# Side-chain edits in a minibinder for a phage head-tail adaptor

The target was a phage head-tail adaptor, or possibly one domain of it.

Target sequence: MRLKRNRLKTYSHRSAISKKDNEGNSYIEYGLPSSFEAEVWPAGGKLQAEMYGQRVNHIQNCRINAGYEVMADEKGRVSYRIGYTTIQEGDGICVYVPGEQEPDYRIVAIRPYRYLTLEVERI

Starting minibinder: SEELEEIITELIYFEHIFSSDYKDLKNGDSIDKEDVKDLKKFLKENGISFEEYKKFLSEEAVEVIKNQ

Predicted starting complex, target first:
């Protein structure tokens, strides 16, 4: 089904960058924000409640209004390119916060069909 | 399977669309009449009966589909 223009808003994506501190502990920093148009709505209904159980209350669906390319690295890890931005699981999405802030949501699933549909979980 | 996951992804989006259409109609706004046609086409193409899909819809979504 086509996305509807009157349901689209602008959101920000920030790549998750794995780093280590001076003690060898891993942590995530987020890269620069990149804007995209999408429809975002709470996960719910019987199908998603069966999939996620109580976690569904912390999940948003995000259906992106753009074409994408499927990318794979040498280890077979998949990512999705939209314009100049690469999106993968674990990346941050700024849903209710401005793009320059720490993301309030993290990508936990990507459904790459006619549209790239993200499932994002509140951090 | 990937085919089943794609179908479920679209069915979840349709349920969201009809729930939104219900709210729009209650607000006195118009909705896209193609929404029901798009659903019927998708169900037919995938061999899904509406009666089976209906079990996964909110009452609000069902009301929109019945009244279109």
């Amino acid at each position: 089904m086509r996305l509807k223009r009157n349901r689209l808003k602008t959101y920000s994506h920030r790549s998750a960058i794995s780093k280590k501190d001076n003690e060898g502990n891993s942590y995530i920093e987020y890269g620069l924000p990149s804007s995209f148009e999408a429809e975002v709505w709470p996960a719910g209904g019987k199908l998603q409640a069966e999939m996620y159980g109580q976690r569904v209350n912390h999940i948003q669906n995000c259906r992106i209004n753009a074409g994408y390319e499927v990318m794979a690295d040498e280890k077979g890890r998949v990512s999705y390119r939209i314009g100049y931005t690469t999106i993968q699981e674990g990346d941050g999405i700024c849903v209710y916060v401005p793009g320059e802030q720490e993301p309030d949501y993290r990508i936990v699933a990507i459904r790459p069909y006619r549209y790239l549909t993200l499932e994002v979980e509140r951090i | 399977s990937e085919e089943l996951e794609e179908i479920i992804t679209e069915l979840i989006y349709f349920e969201h669309i009809f729930s939104s259409d219900y709210k729009d109609l209650k607000n006195g706004d118009s909705i896209d009449k193609e929404d029901v046609k798009d659903l019927k086409k998708f169900l037919k193409e995938n061999g899904i009966s509406f009666e089976e899909y209906k079990k996964f819809l909110s009452e609000e979504a069902v009301e929109v589909i019945k009244n279109q």

All structures and outcomes here came from computational predictions assessed at the binding interface, and none was measured.

## Trial 1: E to W at position 10, D to L at position 21

This pair scored far below the starting design, which remained the current lead. In the binder's first helix, E10 had formed a salt bridge with target R63 and a hydrogen bond to the backbone of target M1, while D21 had paired with target R7. Neither tryptophan nor leucine can form a salt bridge, which may be why the variant could not be placed reliably on the target.

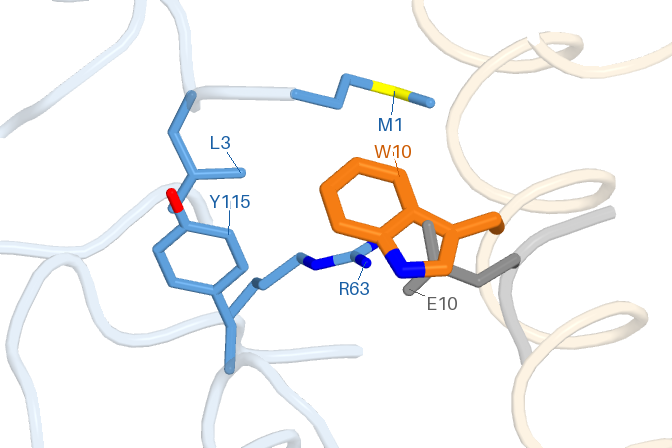
E to W at position 10 is shown near target M1, L3, R63 and Y115, with the old side chain gray, the new one orange and target residues blue. Throughout, dashed lines are the polar contacts of just the one model drawn; the discussion ignores those that don't recur across predictions.

## Trial 2: E to M at position 5, D to Q at position 35

Computed binding stayed about level, and the edits were not kept. Binder M5 gave up a salt bridge to target R111 but lay against R111 and Y113. In the second helix, Q35 lost the aspartate's contact with target M1 and its salt bridge to K4, only grazing R2. Those charge pairs seemed dispensable, perhaps because the new nonpolar contact compensated.

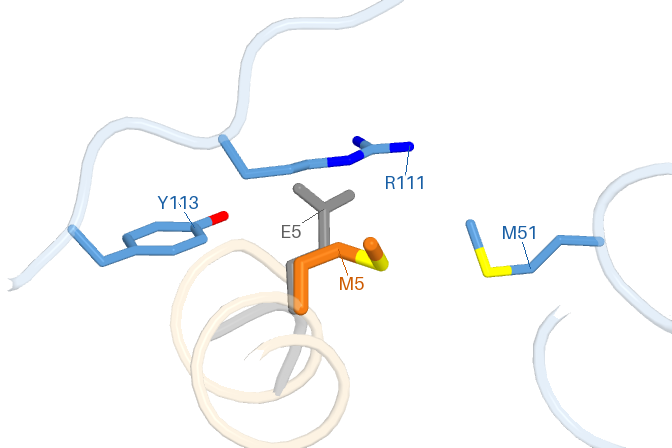
E to M at position 5 is shown with target M51, R111 and Y113.

## Trial 3: E to K at position 6, Y to V at position 13

The variant scored far below the current lead. Binder Y13 had nestled among target M1, L3, E39, W41 and R63, hydrogen bonding to E39. Valine, short and lacking a hydroxyl, reached only W41 and R63. Binder position 6 meanwhile moved its contact from target Y113 to P112. Losing the tyrosine's reach was the likelier cause, though the edits were not separated.

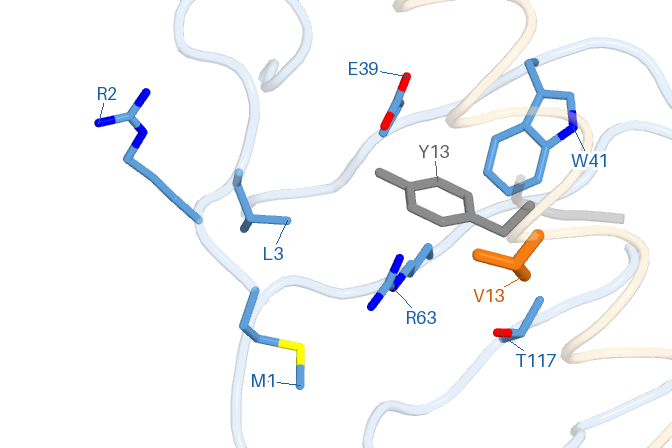
Y to V at position 13 is shown among target M1, L3, E39, W41 and R63.

## Trial 4: T to W at position 9, Y to D at position 13

Computed binding went down sharply. Binder T9 had touched target Y113 and T117; the larger W9 spread across Q48, Y52, R111, Y113 and E119 and hydrogen bonded to Y52. Binder D13 formed a salt bridge with target R63 but no longer reached L3, E39 or W41, and binder E10 switched from R63 to R114. The new contacts apparently could not replace an aromatic ring at position 13.

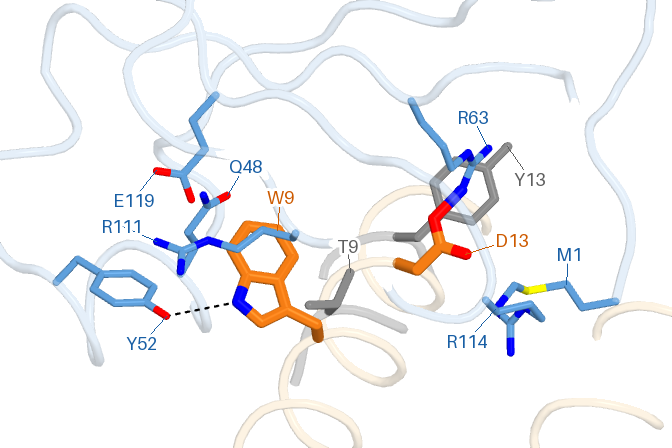
Y to D at position 13 and T to W at position 9 are shown with target M1, Q48, Y52, R63 and R111.

## Trial 5: E to Y at position 6, E to D at position 59

This design scored above the starting sequence and became the current lead, carrying both edits forward. Binder Y6 rested against target Y113, as the glutamate had, but an aromatic ring offers a tyrosine a broader nonpolar surface. Binder E5 also settled against target R111 and Y113. Position 59, in the fourth helix, made no lasting target contact with either residue, so Y6 was the more plausible source of the gain.

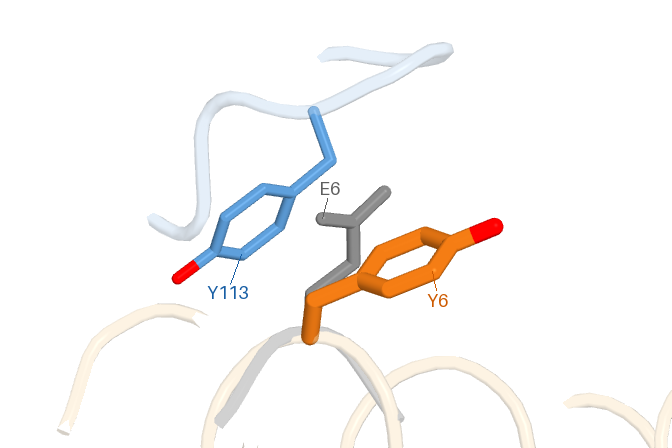
E to Y at position 6 is shown beside target Y113.

## Trial 6: V to I at position 36, F to Y at position 56

The score was essentially unchanged, and neither edit was retained. Binder position 36 stayed clear of the target. In the third helix, Y56 leaned on target L47 just as F56 had, suggesting that the ring supplied the contact and the hydroxyl added little.

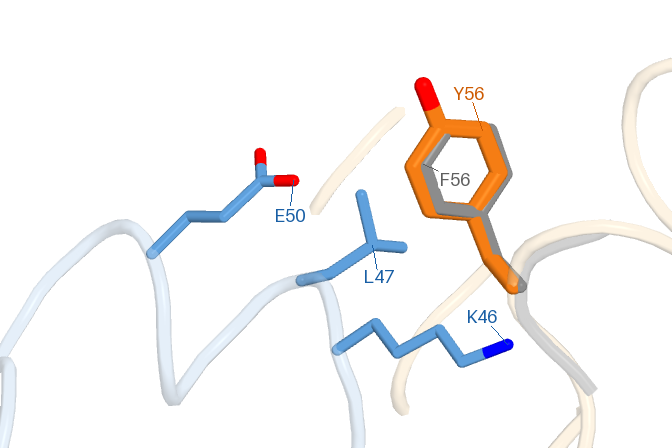
F to Y at position 56 is shown with target K46, L47 and E50.

## Trial 7: I to L at position 12, S to D at position 20

These edits put the design far below the current lead. Binder L12 kept the isoleucine's partners, target L47 and Q48. Binder S20 had only brushed target R7, whereas D20 formed a salt bridge with it. However, D20 also sat near the negative target E39, and binder D24 lost its own bridge to R7. Repulsion may have outweighed the new pairing, though a poorer fit of leucine could not be excluded.

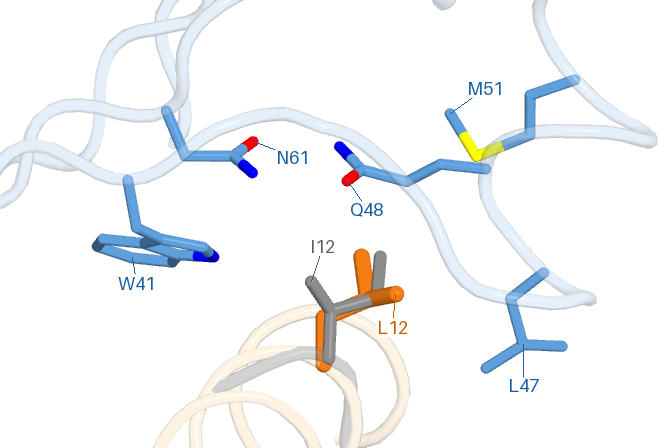
I to L at position 12 is shown with target W41, L47, Q48 and M51.

## Trial 8: F to L at position 14, I to D at position 17

A large drop in computed binding followed. Binder F14 and I17 had both lain against target M1, with I17 also reaching K4. L14 scarcely met M1. D17 still touched it and paired with target R63, but brought a negative charge near E39. The binder shifted, and its E5 lost contact with target Y113. The target's methionine probably favored the larger nonpolar neighbors.

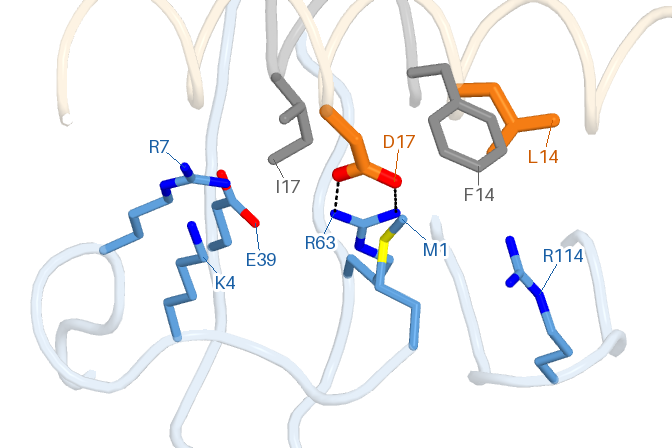
I to D at position 17 and F to L at position 14 are shown with target M1, K4, E39 and R63.

## Trial 9: Y to K at position 13, D to H at position 35

The result fell far below the current lead. No dependable binding arrangement emerged, so the new contacts were unknown. Lysine put a flexible, positive side chain where the binder's tyrosine ring had met target W41 and R63, while histidine removed the acid that paired with target K4. Since that pairing had seemed dispensable in trial 2, suspicion fell mainly on position 13.

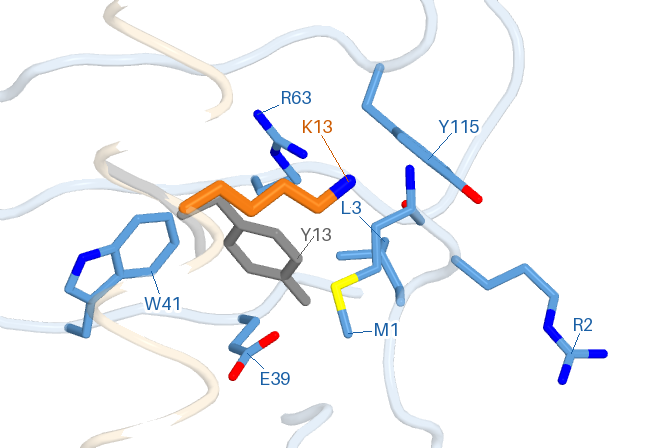
Y to K at position 13 is shown near target M1, E39, W41 and R63, with the variant laid onto the earlier design's pose.

## Trial 10: F to D at position 14, H to T at position 16

Computed binding went down steeply, and the prediction gave no trustworthy placement for the binder. Its F14 had covered target M1, and its H16 had contacted target W41 and hydrogen bonded to E39. Aspartate is a poor partner for methionine, and threonine is probably too short to stand in for histidine. Either loss could have mattered.

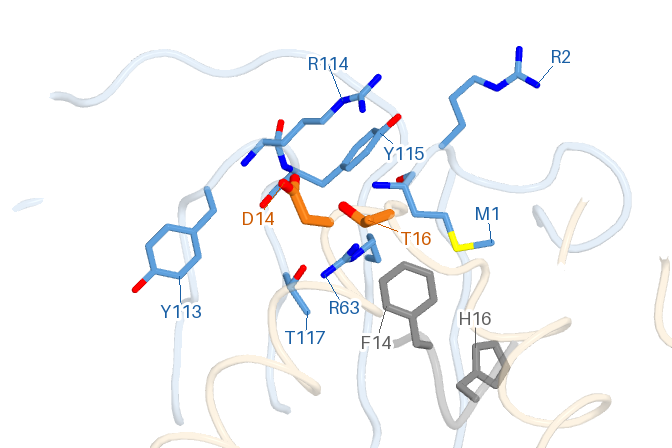
H to T at position 16 and F to D at position 14 are laid onto the earlier design's pose, with target M1, R2, R63 and Y113 among the residues drawn.

## Trial 11: Y to S at position 13, F to A at position 14

This variant scored far below the current lead. Binder S13 made only faint contact with target W41 and R63 and lost the hydrogen bond to E39. Binder A14 still touched target M1, but with just a methyl group. Removing two adjacent rings probably left the middle of the interface underfilled.

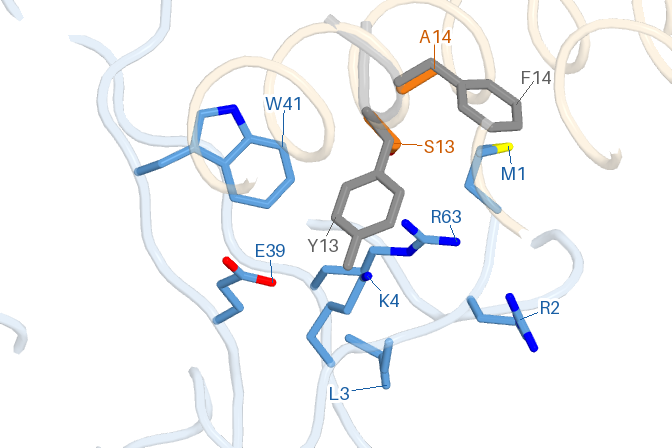
Y to S at position 13 and F to A at position 14 are shown with target M1, L3, E39, W41 and R63.

## Trial 12: E to K at position 5, S to P at position 20

Computed binding went down by a wide margin. Binder E5 had formed a salt bridge with target R111 and a hydrogen bond with Y113; K5 only skimmed Y113. Neutral methionine had been tolerated here, so a positive charge near R111 may have been the difficulty. Binder P20 made no sustained contact, and binder D21 and D24 both lost their bridges to target R7. Proline lacks a backbone NH and may have distorted that end of the helix.

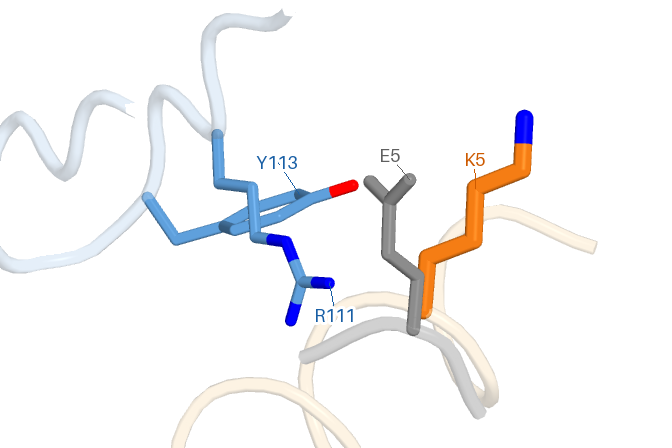
E to K at position 5 is shown with target R111 and Y113.

## Trial 13: F to Q at position 14, D to Q at position 35

The design landed far below the current lead. Binder Q14 still met target M1, but with a polar amide in place of a ring. Binder Q35 touched target K4 without a salt bridge and lost contact with M1. The same edit at position 35 had been tolerated in trial 2, in a different background, which pointed to the loss of F14 as the likelier cause.

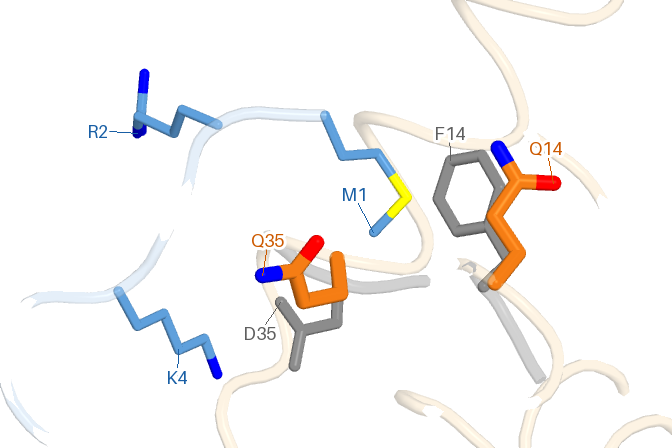
D to Q at position 35 and F to Q at position 14 are shown with target M1, R2 and K4.

## Trial 14: E to Q at position 2, L to Q at position 57

Computed binding went up, and the design became the current lead with both edits. Binder position 2 only grazed target Y113, before and after. In the loop following the third helix, L57 had hardly reached target K46, whereas Q57 made a backbone hydrogen bond with it, replacing one from binder K55. Binder L11 also gained contact with target L47, and S20 hydrogen bonded to R7, although D24 lost its bridge there. Because the K46 bond involved backbone, glutamine may have helped by changing how the loop sat.

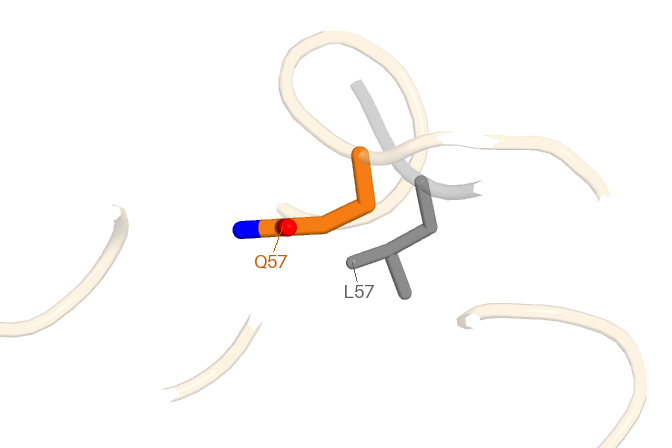
L to Q at position 57 is shown, with no target residue close enough to be drawn.

## Trial 15: I to T at position 8, Q to L at position 57

This pair scored below the current lead. Binder I8 had lightly touched target L47 and M51, and the smaller, polar threonine lost both contacts. Restoring leucine at position 57 removed that residue's hydrogen bond with target K46, and binder L11 came away from L47. Both edits plausibly loosened the same edge of the interface.

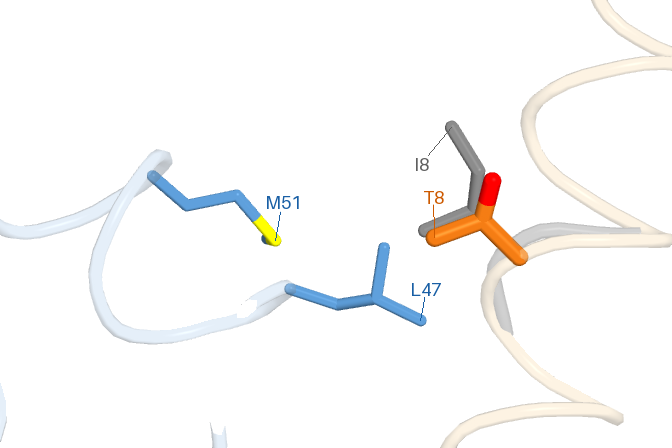
I to T at position 8 is shown with target L47 and M51.

## Trial 16: S to K at position 19, Q to L at position 57

Computed binding went down, and the current lead stood. Binder position 19 had no persistent target contact as serine or lysine. L57 again lost the bond with target K46, and L11 again left target L47, although binder K55 regained its backbone bond to K46. Two declines sharing one reversion supported a role for Q57, without fully isolating it.

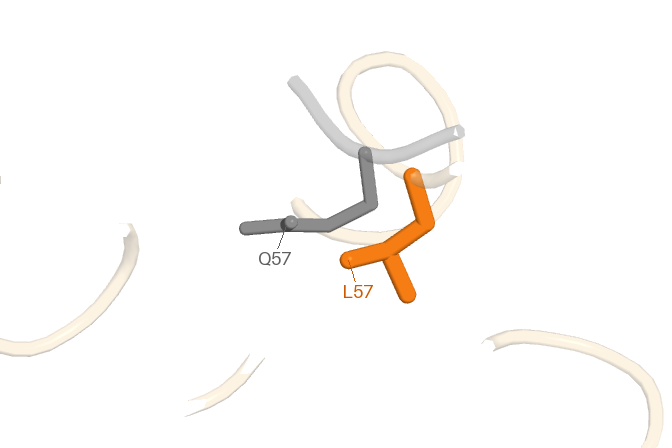
Q to L at position 57 is shown, with no target residue near enough to appear.

## The final design and what the target favored

The best design came from trial 14. It carried Q2, Y6, Q57 and D59, scored above the starting design, and had a confidently predicted interface.

Final sequence: SQELEYIITELIYFEHIFSSDYKDLKNGDSIDKEDVKDLKKFLKENGISFEEYKKFQSDEAVEVIKNQ

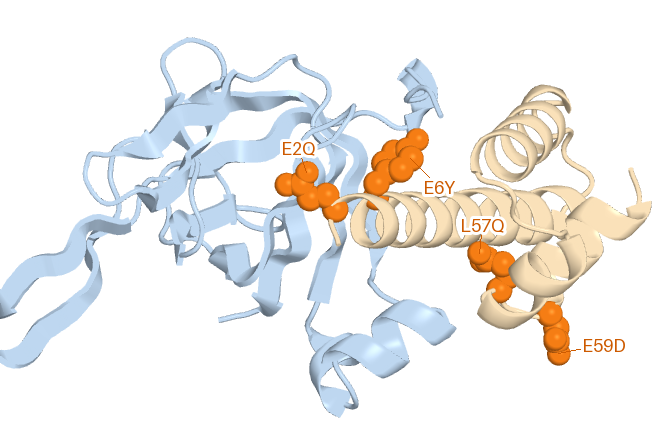
The whole final complex is shown with the target pale blue, the binder pale orange and the side chains that differ from the start as orange spheres.

The predictions favored a first helix with an aromatic center. Binder Y13 filled the site formed by target M1, L3, E39, W41 and R63 and hydrogen bonded to E39, while F14 covered M1. Every variant that replaced either residue scored far lower, though each carried a second edit. Binder H16 against target E39 and W41, and nonpolar I17 against M1, completed this core.

Around it, the predictions favored tyrosine at binder position 6 beside target Y113, nonpolar side chains at 8, 11 and 12 near L47, either phenylalanine or tyrosine at 56, and glutamine at 57 near K46. Acids at binder positions 10 and 21 paired with target R63 and R7, and appeared harder to spare than those at 5 and 35.

The changes to avoid, on these predictions, were smaller or charged replacements for the central rings, acids at binder positions 17 or 20 near target E39, lysine at 5 near target R111, and proline within the binding helix.